# Mutating a nanobody against a response regulator receiver domain

The target is a response regulator receiver domain-containing protein from Cytophagales: MKKKVLYVEDDAINALVMKKLLGTHYDVSHTPDGETCLALLATEPFDMILMDINLGHGQMNGVEILHAIKNNPTTAGITVIAVTSYALPEDEQRFLQEGFSDYLAKPVDRKLLLDTLHQYLG

Starting nanobody, numbered sequentially: DVQLQESGGGSVQAGGSLTLSCTASGLINRNGLLGWYRQAPGKERELIATINKDGREYYKDSVQGRFIITRDNTGDNTKSTVTLQMNRLKPEDTAVYYCNTFDSKTFSLTWGQGTRVTVSS

Predicted complex (target, then binder):
């Protein structure tokens, strides 16, 4: 059975690209916002979440969504990888301190993406 | 205290259309995610569409392009109406359809009682 990956991303083009990059290896679902992400997690299991940090003005950001996931015992164990447009070394350390399992810088390199997911999903 | 009331279910031939409506009332409707789940016979309930407070829409791949969710708030915190326009219906769309709201702070779902949709071939 393919492992299930949830991609949280507000940009429809980025979501399409990610689905095409991962779809032959993983069962990929996409949501455009944090509330929908959390609602989906309440009723379906996932092995990993790829979490865009910036989801637009007025929306839950990826750190807020992560905290909601970690505060719920039924979802707290899911591997959550940050996906970010900019990652200075101090940003990486900050994401890991918040509880992200790893991070990927945008634009995401295909080989690095697949290698990273394989590292966490086997 | 959110109350959800669905309407609009019924029987239709394949290729037809139906519109489901749901009134969500209570103190949390401004911040709540509104959506539709469905449960086909012998299957688990599945999320098929949502619309958040800012109008961002989600659709499950199986209904994308055929179903349209819309939300109409009254301009205060007491009432929202959400609709699901279902076009080009297929026999596999036969299910009980549930309106729901989700509160991300409490991680809790509130359900309507469901409305049955039957699509005959």
């Amino acid at each position: 059975m393919k492992k299930k990956v949830l991609y949280v991303e507000d940009d429809a083009i980025n979501a399409l690209v990610m689905k095409k990059l991962l779809g032959t290896h993983y069962d990929v679902s996409h949501t455009p916002d944090g509330e929908t992400c959390l609602a989906l997690l309440a009723t379906e299991p996932f092995d990993m979440i790829l979490m865009d940090i910036n989801l637009g003005h007025g929306q839950m950001n990826g750190v807020e969504i992560l905290h909601a996931i970690k505060n719920n015992p039924t979802t707290a164990g899911i591997t959550v990888i940050a996906v970010t447009s900019y990652a200075l070394p101090e940003d990486e350390q900050r994401f890991l301190q918040e509880g992200f399992s790893d991070y990927l810088a945008k634009p995401v390199d295909r080989k690095l993406l697949l290698d990273t997911l394989h590292q966490y999903l086997g | 205290d959110v109350q959800l009331q669905e309407s609009g279910g019924g029987s239709v031939q394949a290729g037809g259309s139906l519109t489901l409506s749901c009134t969500a009332s209570g103190l949390i409707n401004r911040n709540g995610l509104l959506g539709w789940y469905r449960q086909a016979p012998g299957k688990e309930r599945e999320l098929i569409a949502t619309i958040n407070k800012d109008g961002r829409e989600y659709y499950k791949d199986s209904v994308q392009g055929r179903f349209i969710i819309t939300r109409d708030n009254t301009g205060d915190n007491t009432k929202s109406t959400v609709t699901l326009q279902m076009n080009r219906l297929k026999p596999e769309d036969t299910a009980v359809y549930y309106c729901n709201t989700f509160d991300s702070k409490t991680f809790s779902l509130t359900w309507g009682q469901g409305t049955r949709v039957t699509v005959s071939s």

All structures and binding effects here are computed predictions, not laboratory measurements.

## Variant 1

Should Thr50Ala with Tyr58Leu be avoided? Yes, predicted binding drops. In CDR2, alanine cannot replace threonine's hydrogen bond to target Thr36. Leucine keeps tyrosine's contacts with target Thr31 and Pro32 but also loses Thr36, so neglecting this helix residue may be the cost. The starting design remains the incumbent.

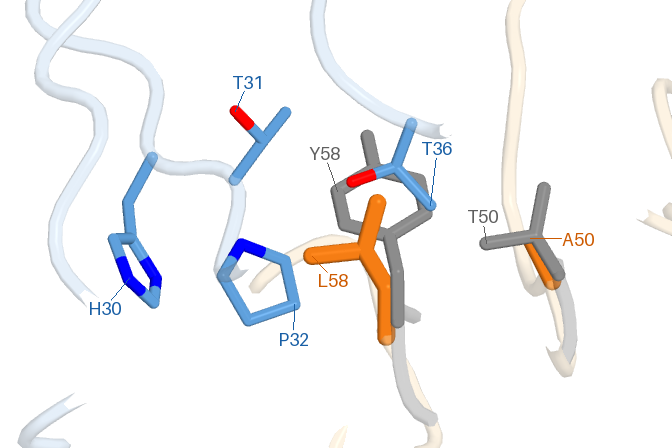
Thr50Ala and Tyr58Leu near target Thr31, Pro32 and Thr36, with old side chains gray, new ones orange and target residues blue. Throughout, dashed lines are the polar contacts of just the one model drawn; a bond that most other predictions lack is treated as absent in the text.

## Variant 2

Would you expect Arg30Tyr with Ser104Ala to loosen the binder's hold? No, the modelled hold tightens, and this becomes the incumbent. CDR1 position 30 makes no steady contact either way, while CDR3 position 104 still only grazes target Glu35, Leu38 and Met60. The contacts do not explain the gain.

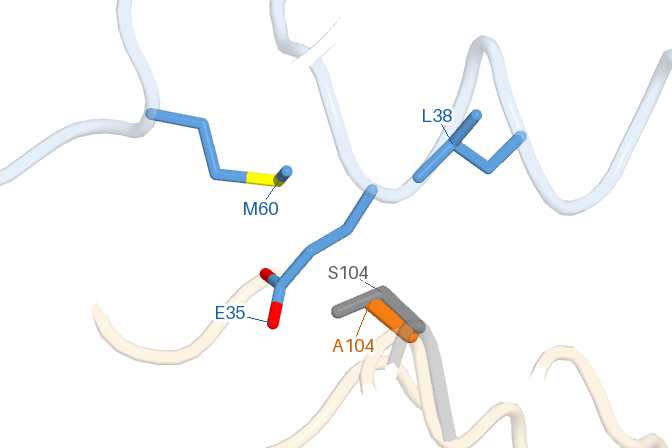
Ser104Ala beside target Glu35, Leu38 and Met60.

## Variant 3

Can you tell whether Asp54Gly with Leu109His damages the interface? Binding is predicted to benefit, so both carry forward. Glycine gives up a CDR2 hydrogen bond to target Gln59. In CDR3, however, histidine replaces a glancing leucine, lying against target Ala39 and Thr43 and hydrogen-bonding to Ala39's backbone. Binder Asn52 also gains a bond to target Glu35. These gains may outweigh the losses, which include binder Lys60's salt bridge to target Glu44.

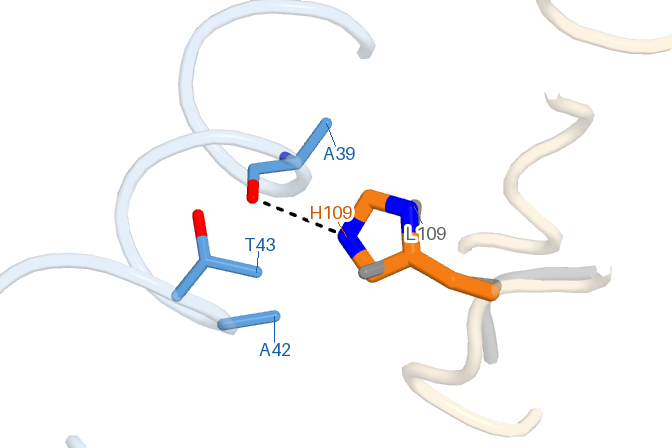
Leu109His beside target Ala39, Ala42 and Thr43.

## Variant 4

Should Leu33Asp with Thr50Gly be avoided? Yes, predicted binding falls sharply, with no reliable docking. CDR1's Leu33 rests against target Glu35, where aspartate could be repelled by the like charge. Glycine also removes the hydroxyl that bonds to target Thr36. The incumbent stands.

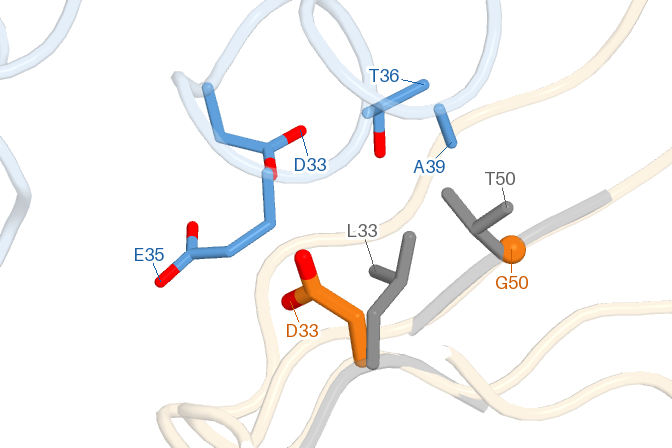
Leu33Asp and Thr50Gly laid onto the incumbent's pose, near target Asp33, Glu35 and Thr36.

## Variant 5

Would you expect Tyr58Trp with Phe102Ser to loosen the hold? Yes, the computed hold is far looser than the incumbent's. Tryptophan retains tyrosine's contacts, adding target Leu40 and a hydrogen bond to target His30's backbone. But CDR3's Phe102 covers target Leu38 and Ala39, whereas serine only brushes Ala39. Losing that nonpolar cover, along with CDR2 contacts to target Gln59, plausibly outweighs the additions.

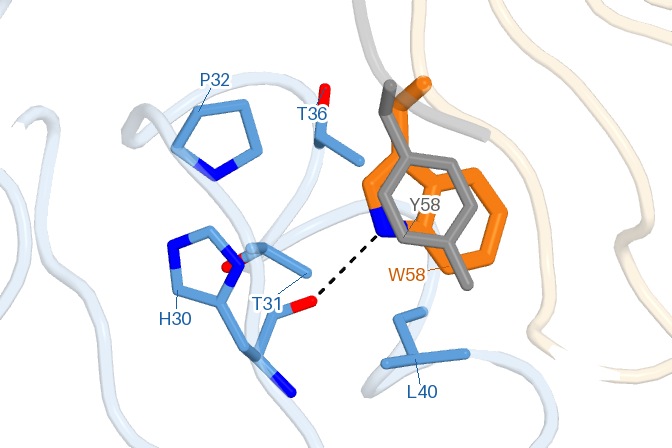
Tyr58Trp among target His30, Thr31, Pro32, Thr36 and Leu40.

## Variant 6

Do Asn52Lys, Glu57Ile, Tyr58Phe and Phe107Ala together damage the interface? Yes, predicted binding suffers badly, and the incumbent stays. Lysine forms a salt bridge with target Glu35 but drops asparagine's bond to target Asp33. Position 57 still only skims target Pro32, and phenylalanine preserves tyrosine's packing. The likeliest culprit is in CDR3, where alanine abandons Phe107's broad contact with target Leu38, Leu41, Ala42, Asn72 and Thr75.

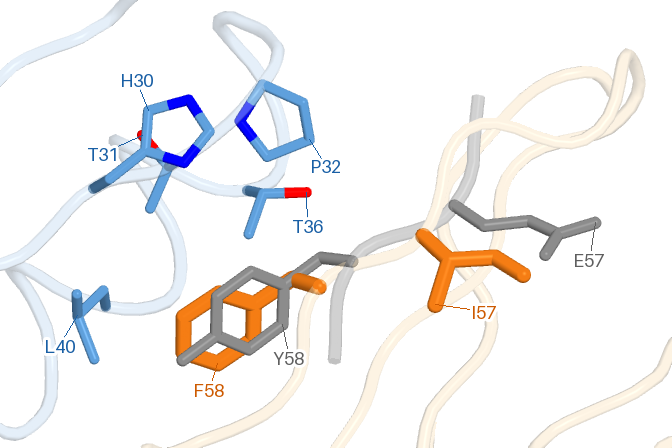
Tyr58Phe and Glu57Ile near target Thr31, Pro32, Thr36 and Leu40.

## Variant 7

Should the combination of Ile28Lys, Gly32Pro, Ser108Ala and His109Gln be avoided? No, it boosts predicted binding and becomes the incumbent. The first three positions make no steady contact before or after. Glutamine loses histidine's grip on target Ala39 and Thr43, and binder Phe107 touches fewer residues, so contacts cannot account for the improvement. Proline might stiffen CDR1, but that is conjecture.

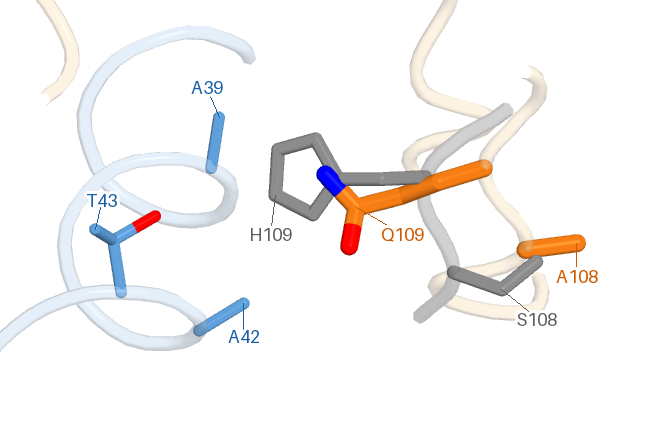
His109Gln and Ser108Ala near target Ala39, Ala42 and Thr43.

## Variant 8

Would you expect Arg56His with Tyr58His to loosen the hold? Yes, the modelled hold loosens greatly, leaving the incumbent in place. His58 keeps tyrosine's packing partners. His56 still touches target Gln59 but loses arginine's hydrogen bonds to the backbone of target Pro32 and Leu55, probably because it lacks the reach. Binder Asn52 also releases target Glu35.

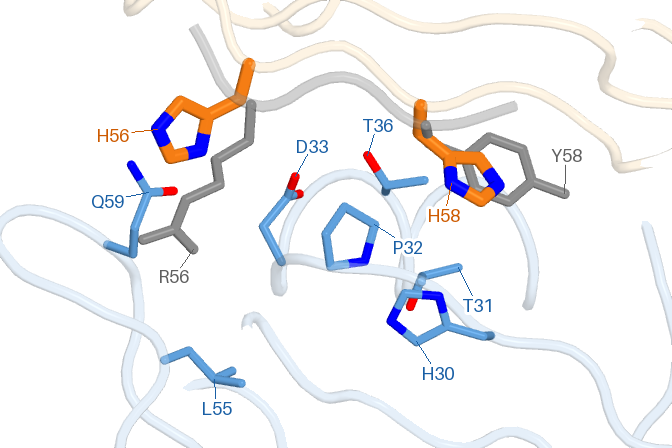
Arg56His and Tyr58His near target Pro32, Thr36, Leu55 and Gln59.

## Variant 9

Can you tell whether Asn31Lys, Gly54Asp, Ala104Ser and Gln109His harm the interface? Predicted binding suffers, so none is kept. Position 31 stays out of steady contact and position 104 remains marginal. Aspartate regains its bond to target Gln59, and histidine again meets target Ala39 and Thr43. Binder Asn52 loses its bond to target Glu35, which may matter, but the contacts explain this result poorly.

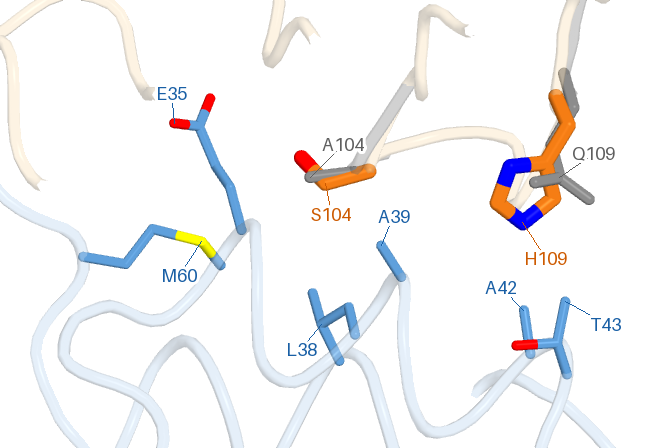
Ala104Ser and Gln109His near target Glu35, Leu38, Ala39 and Thr43.

## Variant 10

Should Leu33Ala, Tyr58Pro, Phe102Leu and Ala104Leu together be avoided? Yes, predicted binding drops steeply, no dependable placement emerges, and the incumbent remains. The first three shrink side chains that rest on target Glu35, Thr31 through Pro32, and Leu38, respectively, while the fourth adds bulk at a glancing contact. Any of them could spoil the fit.

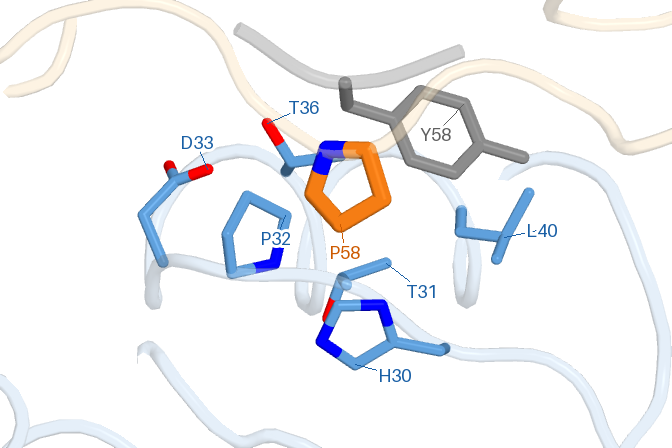
Tyr58Pro laid onto the incumbent's pose, near target Thr31, Pro32 and Thr36.

## Variant 11

Would you expect Tyr58Thr with Phe107Ser to loosen the hold? Yes, it is predicted to be much looser than the incumbent's. Threonine keeps target Pro32 and Thr36 but loses Thr31. Serine leaves target Leu38 and scarcely reaches Asn72. Small polar groups seem poor substitutes for these rings, and binder Asn52 and Arg56 lose hydrogen bonds too.

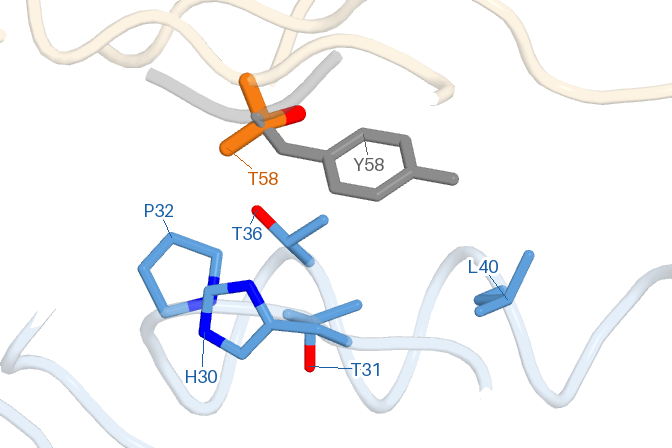
Tyr58Thr near target Thr31, Pro32 and Thr36.

## Variant 12

Does Thr50Met with Tyr58Glu damage the interface? Yes, computed binding suffers severely, with no trustworthy arrangement, so the incumbent stays. Methionine has no hydroxyl to offer target Thr36. Glutamate replaces the ring lying on target Thr31, Pro32 and Thr36 with a negative charge, probably unwelcome on this acidic face.

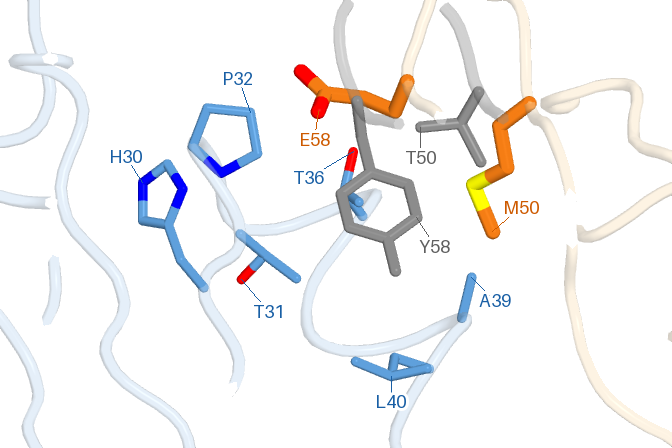
Thr50Met and Tyr58Glu near target Thr31, Pro32 and Thr36.

## Variant 13

Should Leu33Gly with Ala104Thr be avoided? Yes, predicted binding falls far below the incumbent's. Glycine loses leucine's contact with target Glu35, although the binder's own Pro32 now touches it. Threonine grazes only Glu35, where alanine also brushes target Leu38, Met60 and Ala68. Binder Phe107 leaves Leu38 and Asn52 releases Glu35, suggesting a disturbed fit along this helix.

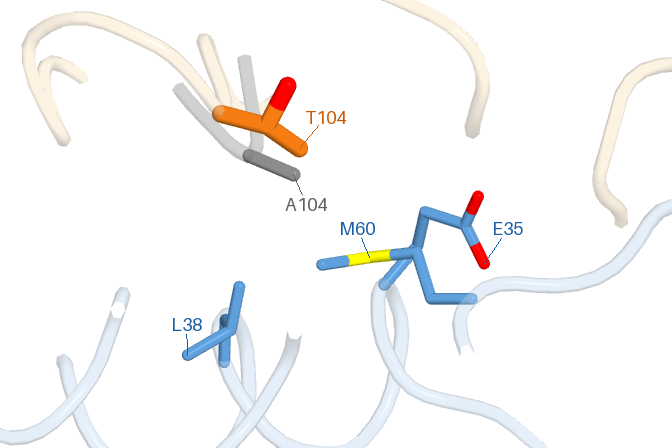
Ala104Thr near target Glu35, Leu38 and Met60.

## Variant 14

Would you expect Tyr58Ser with Phe102Ala to loosen the hold? Yes, the modelled hold weakens drastically and the binder's position becomes uncertain. The mutations remove one ring from target Thr31, Pro32 and Thr36 and another from target Leu38 and Ala39, probably leaving too little surface to bury. The incumbent is retained.

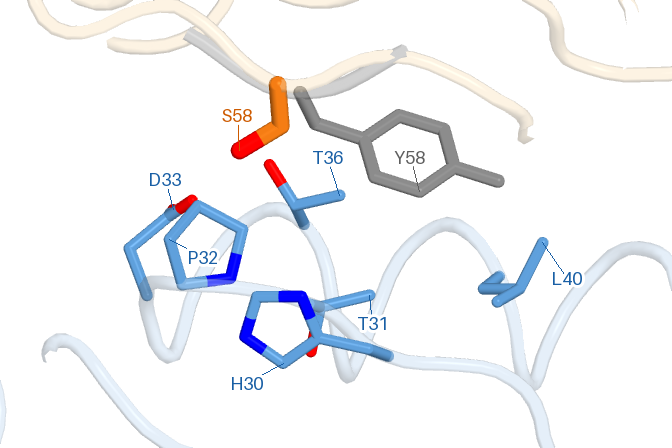
Tyr58Ser laid onto the incumbent's pose, near target Thr31, Pro32 and Thr36.

## Variant 15

Can you tell whether Tyr58Leu with Ala104Arg damages the interface? Predicted binding suffers heavily, with no convincing complex, and neither is kept. Leucine loses target Thr36 in variant 1 and may do so again. Arginine could pair with target Glu35, but may be too bulky where alanine skims target Leu38 and Met60.

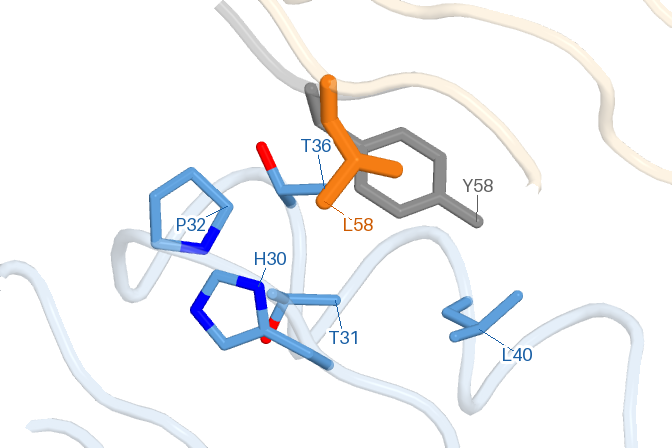
Tyr58Leu near target Thr31, Pro32 and Thr36.

## The resulting design

The best design is variant 7: DVQLQESGGGSVQAGGSLTLSCTASGLKNYNPLLGWYRQAPGKERELIATINKGGREYYKDSVQGRFIITRDNTGDNTKSTVTLQMNRLKPEDTAVYYCNTFDAKTFAQTWGQGTRVTVSS

It carries Ile28Lys, Arg30Tyr, Gly32Pro, Asp54Gly, Ser104Ala, Ser108Ala and Leu109Gln. Its interface is confidently modelled, and its predicted binding is far better than the starting nanobody's.

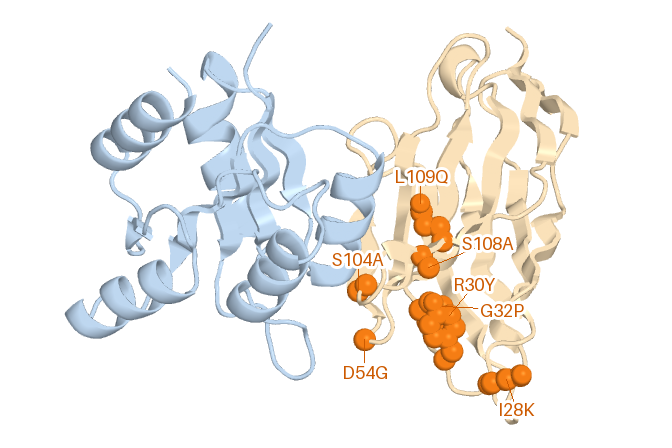
The final complex, with the target pale blue, the binder pale orange and side chains that differ from the start as orange spheres.

## What this target wants from a binder

No mutation is tested alone, so these preferences are inferences. In CDR2, the predictions favor Tyr58's ring across target Thr31, Pro32 and Thr36, and Thr50's hydroxyl on Thr36. They also favor Asn52 bonding to target Asp33, Glu35 and Gln59, and a long hydrogen-bond donor, Arg56, reaching the target's backbone.

Elsewhere, they favor nonpolar bulk: Leu33 against target Glu35, Phe102 over target Leu38 and Ala39, and Phe107 against target Leu38 and Asn72. Framework Tyr37 and Leu47 add packing, while Lys60 and Asp61 pair with target Glu44 and Lys19, though these four are never mutated.

The predictions argue against shrinking the packing side chains, placing acids at binder positions 33 or 58, or enlarging Ala104. The gains come with mutations at the interface's margins or outside it, and extra contacts alone do not guarantee better predicted binding.